# Reading the interface of a minibinder for a CobE/GbiG domain

The target is a CobE/GbiG C-terminal domain-containing protein from Chromatiaceae. Its designed partner is a minibinder of 83 residues with three helices.

Target sequence: MAQFPFPSQYSTGERPPTVAIGIGCMRGIALATLEAAVDAALRGLGPVTVIALASIERRRDEPALWQLARSHGWPLWFFSADELAVIPVARPSPSLLRSIGTASVAEAAALLAANRNGLAADPNGAPGEPPQLLVEKQAHQGVDGKWVTVAVAGIGPRP

Starting binder sequence: MNKEEKIKAKNSIIQNAKNLLKEAKEKGEADQDISDDANFLIEVLFSNFPEEVTKEDFKEFMSIHSQIMDYHEIYLKKKKENQ

This is the structural model for those sequences.
Amino acid sequence: MAQFPFPSQYSTGERPPTVAIGIGCMRGIALATLEAAVDAALRGLGPVTVIALASIERRRDEPALWQLARSHGWPLWFFSADELAVIPVARPSPSLLRSIGTASVAEAAALLAANRNGLAADPNGAPGEPPQLLVEKQAHQGVDGKWVTVAVAGIGPRP
Amino acid sequence: MNKEEKIKAKNSIIQNAKNLLKEAKEKGEADQDISDDANFLIEVLFSNFPEEVTKEDFKEFMSIHSQIMDYHEIYLKKKKENQ
């Protein structure tokens, strides 16, 4: 039997899995930094369908987030700190991180966006299966010294 | 990242915190954006470079963060008075 050039997941005849991308960032983040971080986070997943780019409400005025979303044709969603705070993350925060708020905006935003009714009804996803982190948060620093975190959540493809 | 690159990243995060404190001091307060960045830097530092943070680094970073939060209290008091 011939070997496939790629892993058998996402094989011919299936739609790419639907994912949400979560972003945490410093004020004034550059588009180039966001692009590099997103490219790195998606590199290992193969083809995906991105249903949303998501972040925390207080970053709604960051031009680079809108530019990133527009350049890829991705919807951009924002969630309040309260909405993000109730999302369990894969790794519990140290008590210090818990005392100052949400341990990971990127992971919580990705999971919440993936868990909205739209993704639960996605024909590429399993009905009733909860989304999971496909890429745990990754931190990237831009040339200007500013930081971004990126996480990816979704329901993996069925074999 | 090799060890040297991780140490440089850790030092850069501490420098980012120093820059935020300088901004807060110049303004006389730390608005919500400054406060949010200070808290984001805690996440990045301790989630990604915990082994590179010395005891001395920890004391310095948390001192800077605490000072930023003191300036944030000034902002919060002004915001409450204007409601």
């Amino acid at each position: 039997m011939a070997q496939f050039p790629f892993p058998s997941q996402y094989s011919t005849g299936e739609r790419p899995p639907t994912v949400a991308i979560g972003i945490g960032c410093m004020r004034g983040i550059a588009l180039a930094t966001l692009e590099a971080a997103v490219d790195a986070a998606l590199r290992g997943l193969g083809p995906v369908t991105v249903i949303a780019l998501a972040s925390i409400e207080r970053r709604r005025d960051e031009p680079a987030l809108w530019q990133l979303a527009r350049s890829h044709g991705w919807p951009l969603w924002f969630f309040s700190a309260d909405e993000l705070a109730v999302i369990p993350v894969a790794r519990p925060s140290p008590s210090l991180l818990r005392s100052i708020g949400t341990a990971s905006v990127a992971e919580a935003a990705a999971l919440l966006a993936a868990n909205r009714n739209g993704l639960a009804a996605d024909p590429n996803g399993a009905p009733g299966e909860p989304p999971q982190l496909l890429v745990e948060k990754q931190a990237h620093q831009g040339v200007d010294g500013k930081w971004v975190t990126v996480a990816v959540a979704g329901i993996g493809p069925r074999p | 990242m090799n060890k040297e690159e991780k140490i440089k990243a850790k030092n850069s995060i501490i420098q980012n915190a120093k820059n935020l404190l300088k901004e807060a001091k110049e303004k006389g307060e730390a608005d919500q954006d400054i406060s949010d960045d200070a808290n984001f830097l805690i996440e990045v530092l301790f989630s990604n470079f915990p082994e590179e943070v010395t005891k001395e680094d920890f004391k310095e970073f948390m001192s800077i963060h605490s000072q930023i939060m003191d300036y944030h209290e000034i902002y919060l008091k002004k915001k409450k008075e204007n409601q």

The site spans strands, loops and helices of the target. It includes a nonpolar patch around M26 and W147, the positively charged loop residues R27, R58 and R59, and a stretch running from I87 to V105.

Every structure and effect on binding here is a computed estimate, presumably sensible but never measured. Each round mutates the current lead, the best design so far, and is judged against it. Below, target residues are marked as such, and all others belong to the binder.

## Along the target's strands

Round 1: What does S12Y+N16H+F46V do to the starting design?

Result: The combination is computed to be strongly unfavorable. In the starting design, S12 hydrogen-bonds to target Q141, while N16 lies against target M26 and hydrogen-bonds to the backbone of target G145. On helix 2, F46 meets target L96. The variant cannot be placed reliably on the target. Two larger rings on helix 1 may crowd the polar contacts, but no single mutation can be blamed.

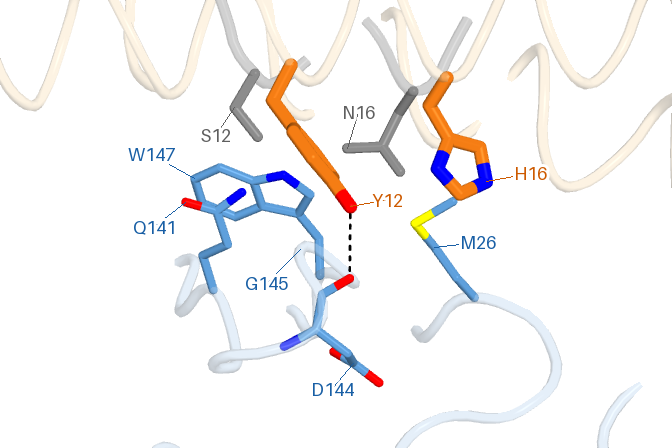
N16H and S12Y near target M26, Q141, G145 and W147, with old side chains in gray, new ones in orange and target residues in blue. Dashes in these pictures mark polar contacts in a single prediction; only those that persist from model to model count as bonds in the text.

Round 2: How does N16I fare alone?

Result: It is computed to be unfavorable. Isoleucine only grazes target M26, Q141, G145 and W147, and L41 loses its contact with target M26. A nonpolar side chain cannot replace asparagine's hydrogen bond to the target backbone, which probably accounts for the cost.

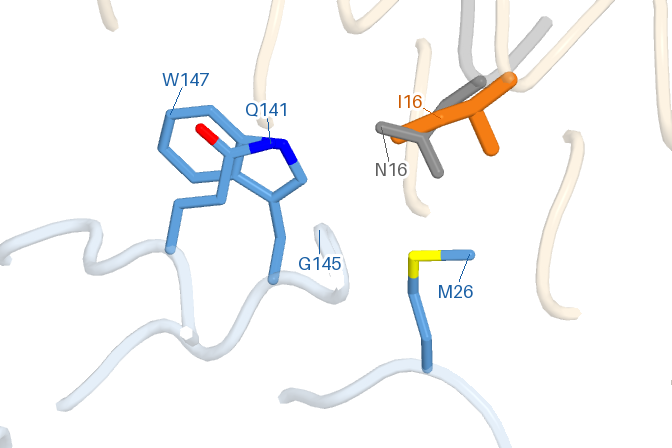
N16I beside target M26, Q141, G145 and W147.

Round 3: What happens with D36N+F40E+F49L?

Result: These mutations are computed to be strongly unfavorable. In the current lead, D36 forms a salt bridge with target R58, and F49, in a loop, touches target W147. F40 on helix 2 nestles among target G24, C25, M26, W147, V148 and T149. No dependable binding arrangement emerges for the variant. Burying a charge in place of F40 is a plausible cause, though the other mutations could contribute.

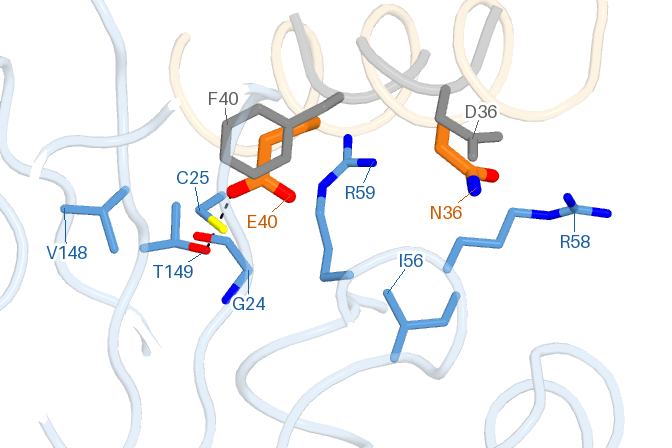
F40E and D36N with target G24, C25, R58, R59, V148 and T149.

Round 4: What about A9F, on helix 1?

Result: The larger side chain is computed to be unfavorable. Alanine already rests against target W147. Phenylalanine keeps that contact and reaches target Q141, while E43 loses touch with target A103. The ring may nudge the binder out of its fit, so an added contact need not be a gain.

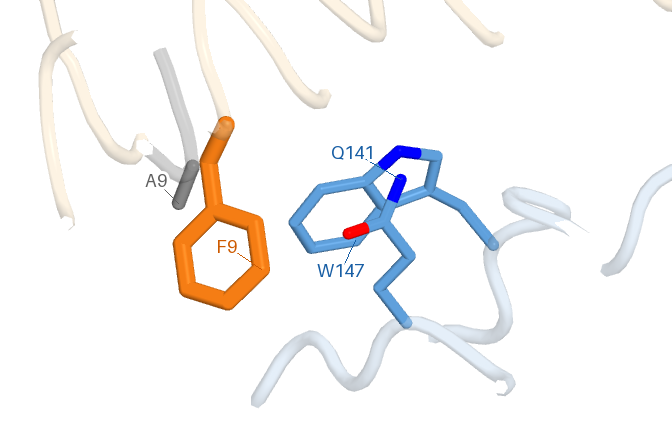
A9F next to target Q141 and W147.

## Around the arginine loops

Round 5: Does D36E, which keeps the charge, make a difference?

Result: Yes, it is computed to be unfavorable. Both acids on helix 2 lie against target R58 and form a salt bridge with it, and E43 again parts from target A103. The contacts offer no clear explanation, though the longer glutamate may cost more to hold in place.

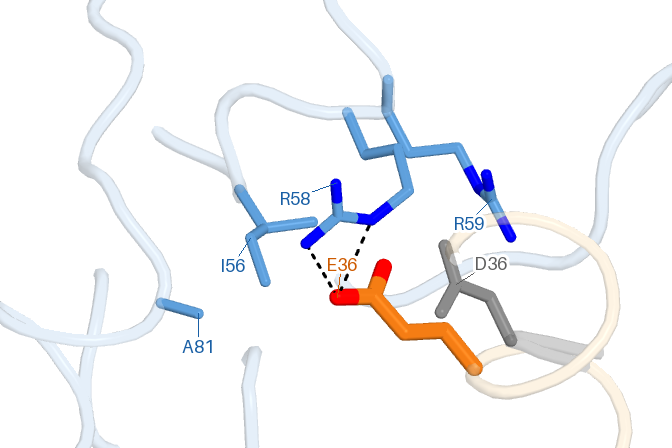
D36E among target I56, R58, R59 and A81.

Round 6: What does D37K do one position along?

Result: This mutation is computed to be strongly unfavorable. D37 touches target M26, hydrogen-bonds to the backbone of target R27, and forms salt bridges with target R27 and R59. With lysine, the binder's placement becomes uncertain. Repulsion between the new positive charge and the arginines is the likely reason.

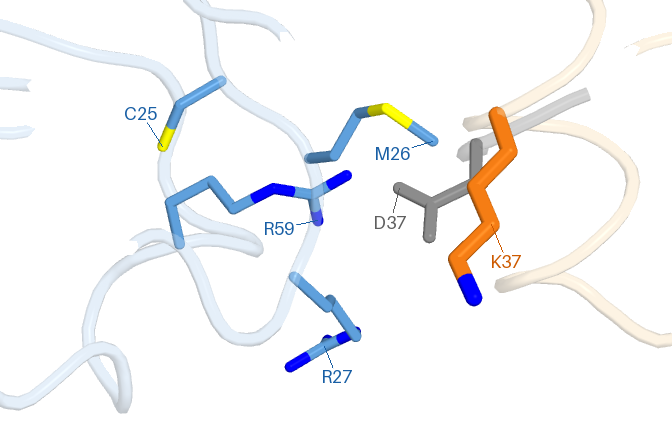
D37K with target C25, M26, R27 and R59.

## Across helices 1 and 2

Round 7: The starting design is still the current lead, so how does N19D compare with it?

Result: N19D is computed to be favorable, and this variant becomes the current lead. Neither residue at this helix 1 position keeps a consistent contact with the target, so the contacts do not explain the gain. Longer-range attraction to the target's arginines is one possibility. E43 loses target A103 here too, which makes that loss a poor explanation for rounds 4 and 5.

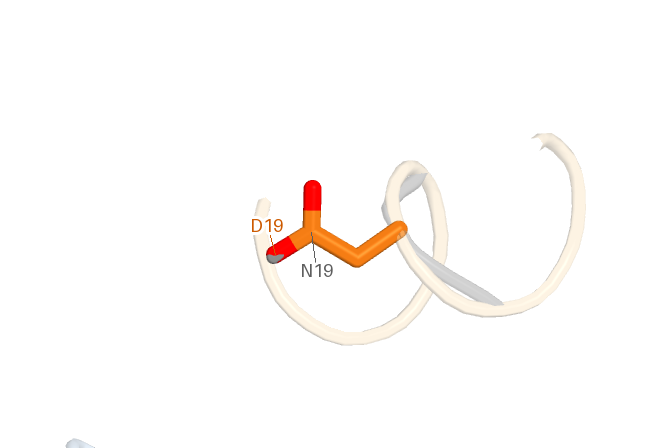
N19D, with no target residue near enough to be drawn.

Round 8: With N19D carried forward, what does S12Q+N39S+N48I do?

Result: The trio is computed to be unfavorable. Q12 gives up serine's hydrogen bond to target Q141 and only brushes that residue and target W147. Position 39 remains in marginal contact with target I100. I48 settles against target K137 and A139, where asparagine hardly reached the latter. Elsewhere, E43 loses its snug fit with target S104, and F46 and F58 leave target L96. These losses may outweigh the new packing, but the mutations are not tested separately.

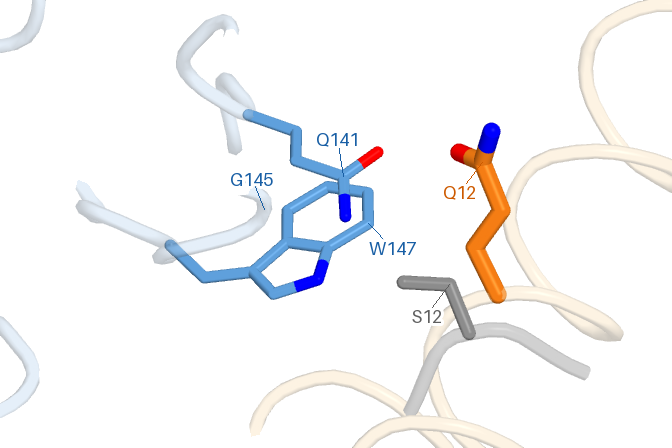
S12Q near target Q141, G145 and W147.

Round 9: How does N16I behave alongside N19D?

Result: Once again, it is computed to be unfavorable. The hydrogen bond to the backbone of target G145 disappears, isoleucine makes only glancing contacts, and L41 separates from target M26. Seeing this in both backgrounds strengthens the inference that asparagine's polar group matters.

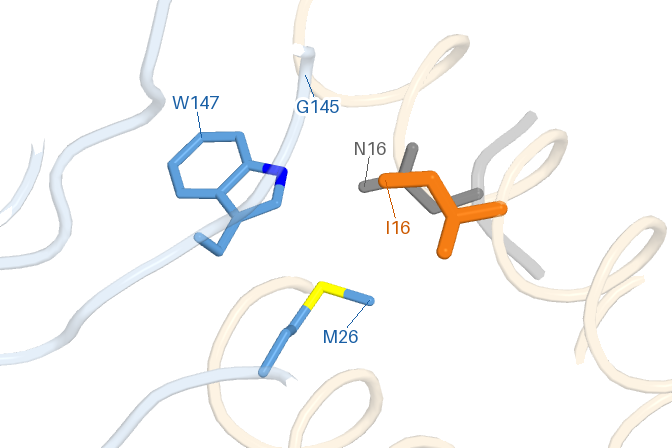
N16I with target M26, G145 and W147.

Round 10: What comes of Q32R+F40Y+N48L, all on helix 2?

Result: The set is computed to be roughly neutral, and the current lead stays. Y40 retains much of phenylalanine's packing and adds hydrogen bonds to target G24 and T149. L48 fits against target K137 and A139, and N16 gains a hydrogen bond to target W147. In exchange, R32 loses glutamine's contact with target R58, D33 its salt bridge with target R59, and E43 its packing against target K137. Tyrosine appears tolerated, although gains and losses may be canceling.

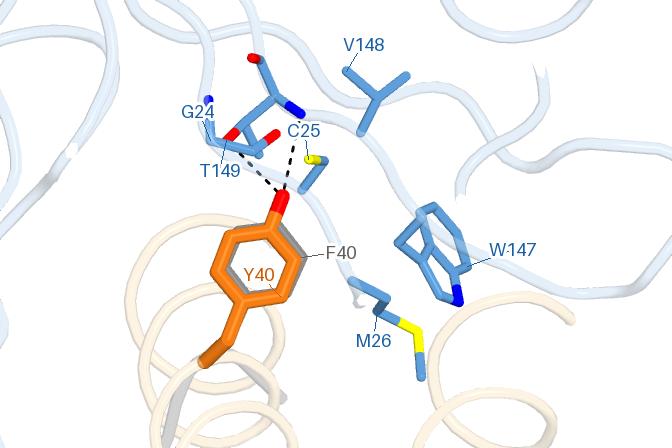
F40Y among target G24, C25, M26, W147, V148 and T149.

Round 11: How does the same helix respond to D37T+N39D+E43H?

Result: The effect is computed to be strongly unfavorable. T37 still touches target M26 but loses aspartate's salt bridges and its hydrogen bond to the target backbone. D39 makes fuller contact with target I100. H43 trades a hydrogen bond to target S104 and a salt bridge with target K137 for contact with target P92 and a hydrogen bond to the backbone of target T102. F40 also loses target C25. Given round 6, removing the acid at 37 is a likely contributor.

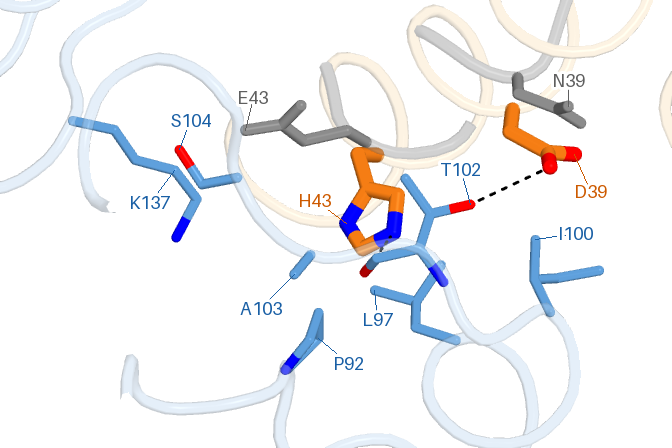
E43H and N39D near target P92, I100, T102, S104 and K137.

## Helix 3 and the tryptophan patch

Round 12: What is the effect of M62L, on helix 3?

Result: Leucine is computed to be unfavorable. In this background, neither side chain stays in contact with the target, so the contacts leave the outcome unexplained. Branching might alter how the binder's own helices fit together.

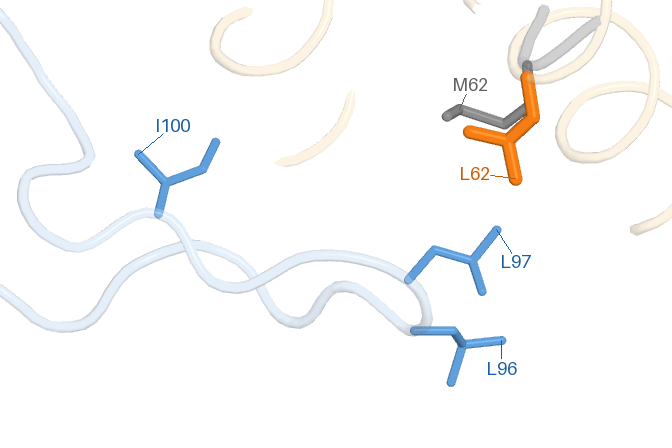
M62L with target L96, L97 and I100.

Round 13: Back on helix 1, how does I13F do?

Result: The swap is computed to be strongly unfavorable. Isoleucine and phenylalanine both sit against target W147, so no lost contact accounts for it. The space may simply suit an aliphatic side chain better than a bulky, rigid ring.

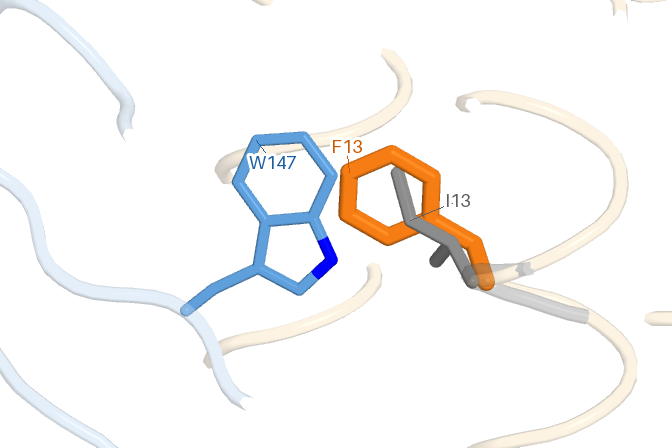
I13F beside target W147.

Round 14: What follows from I13R+Q32W+F40H?

Result: Together they are computed to be strongly unfavorable. In the current lead, I13 and F40 both meet target W147, and Q32 leans on target R58. The variant has no trustworthy modelled position. Bringing a charge and a more polar ring to the nonpolar patch probably hurts, though the tryptophan at 32 may also play a part.

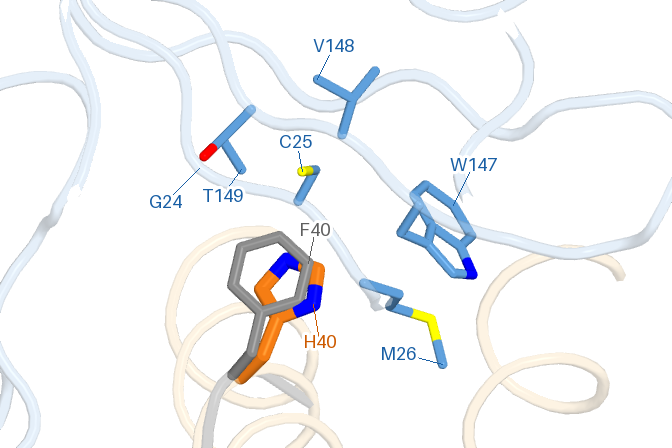
F40H, with the variant overlaid on the earlier design's pose, among target G24, C25, M26, W147, V148 and T149.

## Facing the target's I87 to V105 stretch

Round 15: What does H65M, on helix 3, change?

Result: It is computed to be favorable and joins N19D in the current lead. Histidine has no lasting target contact, whereas methionine lightly touches target P92. Elsewhere, N39 gains a hydrogen bond to the backbone of target V89, I42 meets that same valine, and F58 meets target L97. The salt bridges from D33 to target R59 and from E43 to target K137 are lost. A flexible, nonpolar side chain may let this side of the binder settle more closely.

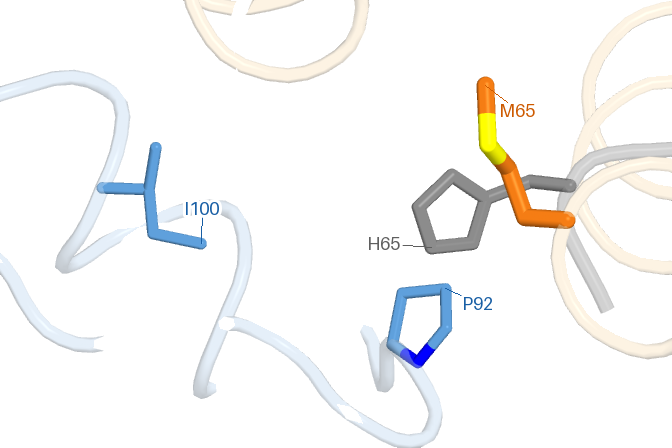
H65M near target P92 and I100.

Round 16: How does I13L+S47N+F58L, one mutation per helix, compare?

Result: The combination is computed to be favorable, and all three mutations are kept. L13 preserves the contact with target W147. N47 stays against target K137 and hydrogen-bonds to the backbone of target A103, where serine used target G101. L58 only skims target L97, whereas phenylalanine lay against target P94 and L97.

Elsewhere, N16 gains a hydrogen bond to target W147, N39 gains one to the backbone of target I87, and S66 reaches target P92. I42 loses target V89, and E43 its hydrogen bond to target S104. The pattern suggests a readjusted fit, with no one mutation earning the credit.

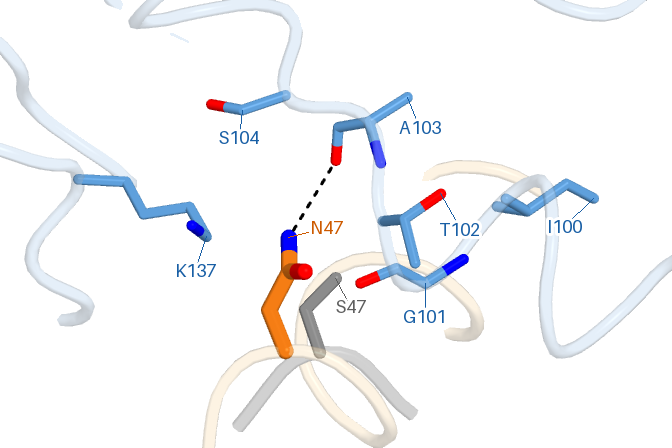
S47N with target G101, T102, A103, S104 and K137.

## The whole interface

The best design overall carries I13L+N19D+S47N+F58L+H65M. Relative to the start, it is computed to be strongly favorable, and its interface is predicted with confidence.

Final binder sequence: MNKEEKIKAKNSLIQNAKDLLKEAKEKGEADQDISDDANFLIEVLFNNFPEEVTKEDLKEFMSIMSQIMDYHEIYLKKKKENQ

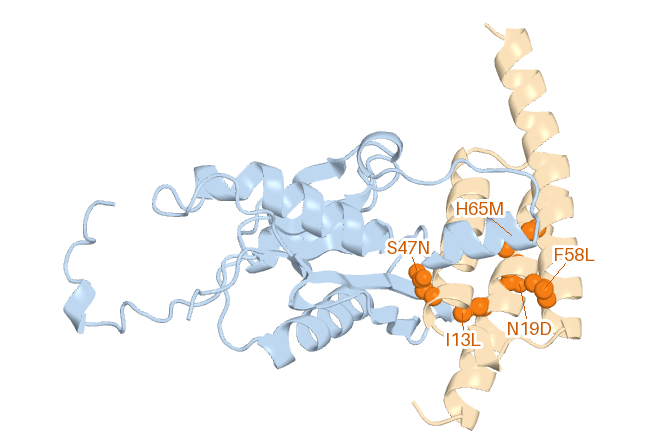
The final complex, with the target in pale blue, the binder in pale orange and side chains that differ from the start as orange spheres.

At the patch around target M26 and W147, the predictions favor an aromatic ring at binder position 40, either phenylalanine or possibly tyrosine. Around it they prefer a small A9 and isoleucine or leucine at 13, with L41, V44 and F49 completing the nonpolar surface. N16 supplies a hydrogen bond at the rim, as does S12, though the latter is varied only in combinations.

Opposite the target's arginines, the predictions favor aspartate at 36 and 37. They also prefer it at 19, outside direct contact. On helix 3 they favor methionine at 62 and 65, which in the final design meet target P92, S93, P94 and L97 between them. D70 and E73 form salt bridges with target R91 but remain untested.

The predictions argue against phenylalanine at 9 or 13, a nonpolar replacement for N16, a longer acid at 36 and a positive charge at 37. On evidence from combined mutations only, they also discourage glutamate or histidine at 40.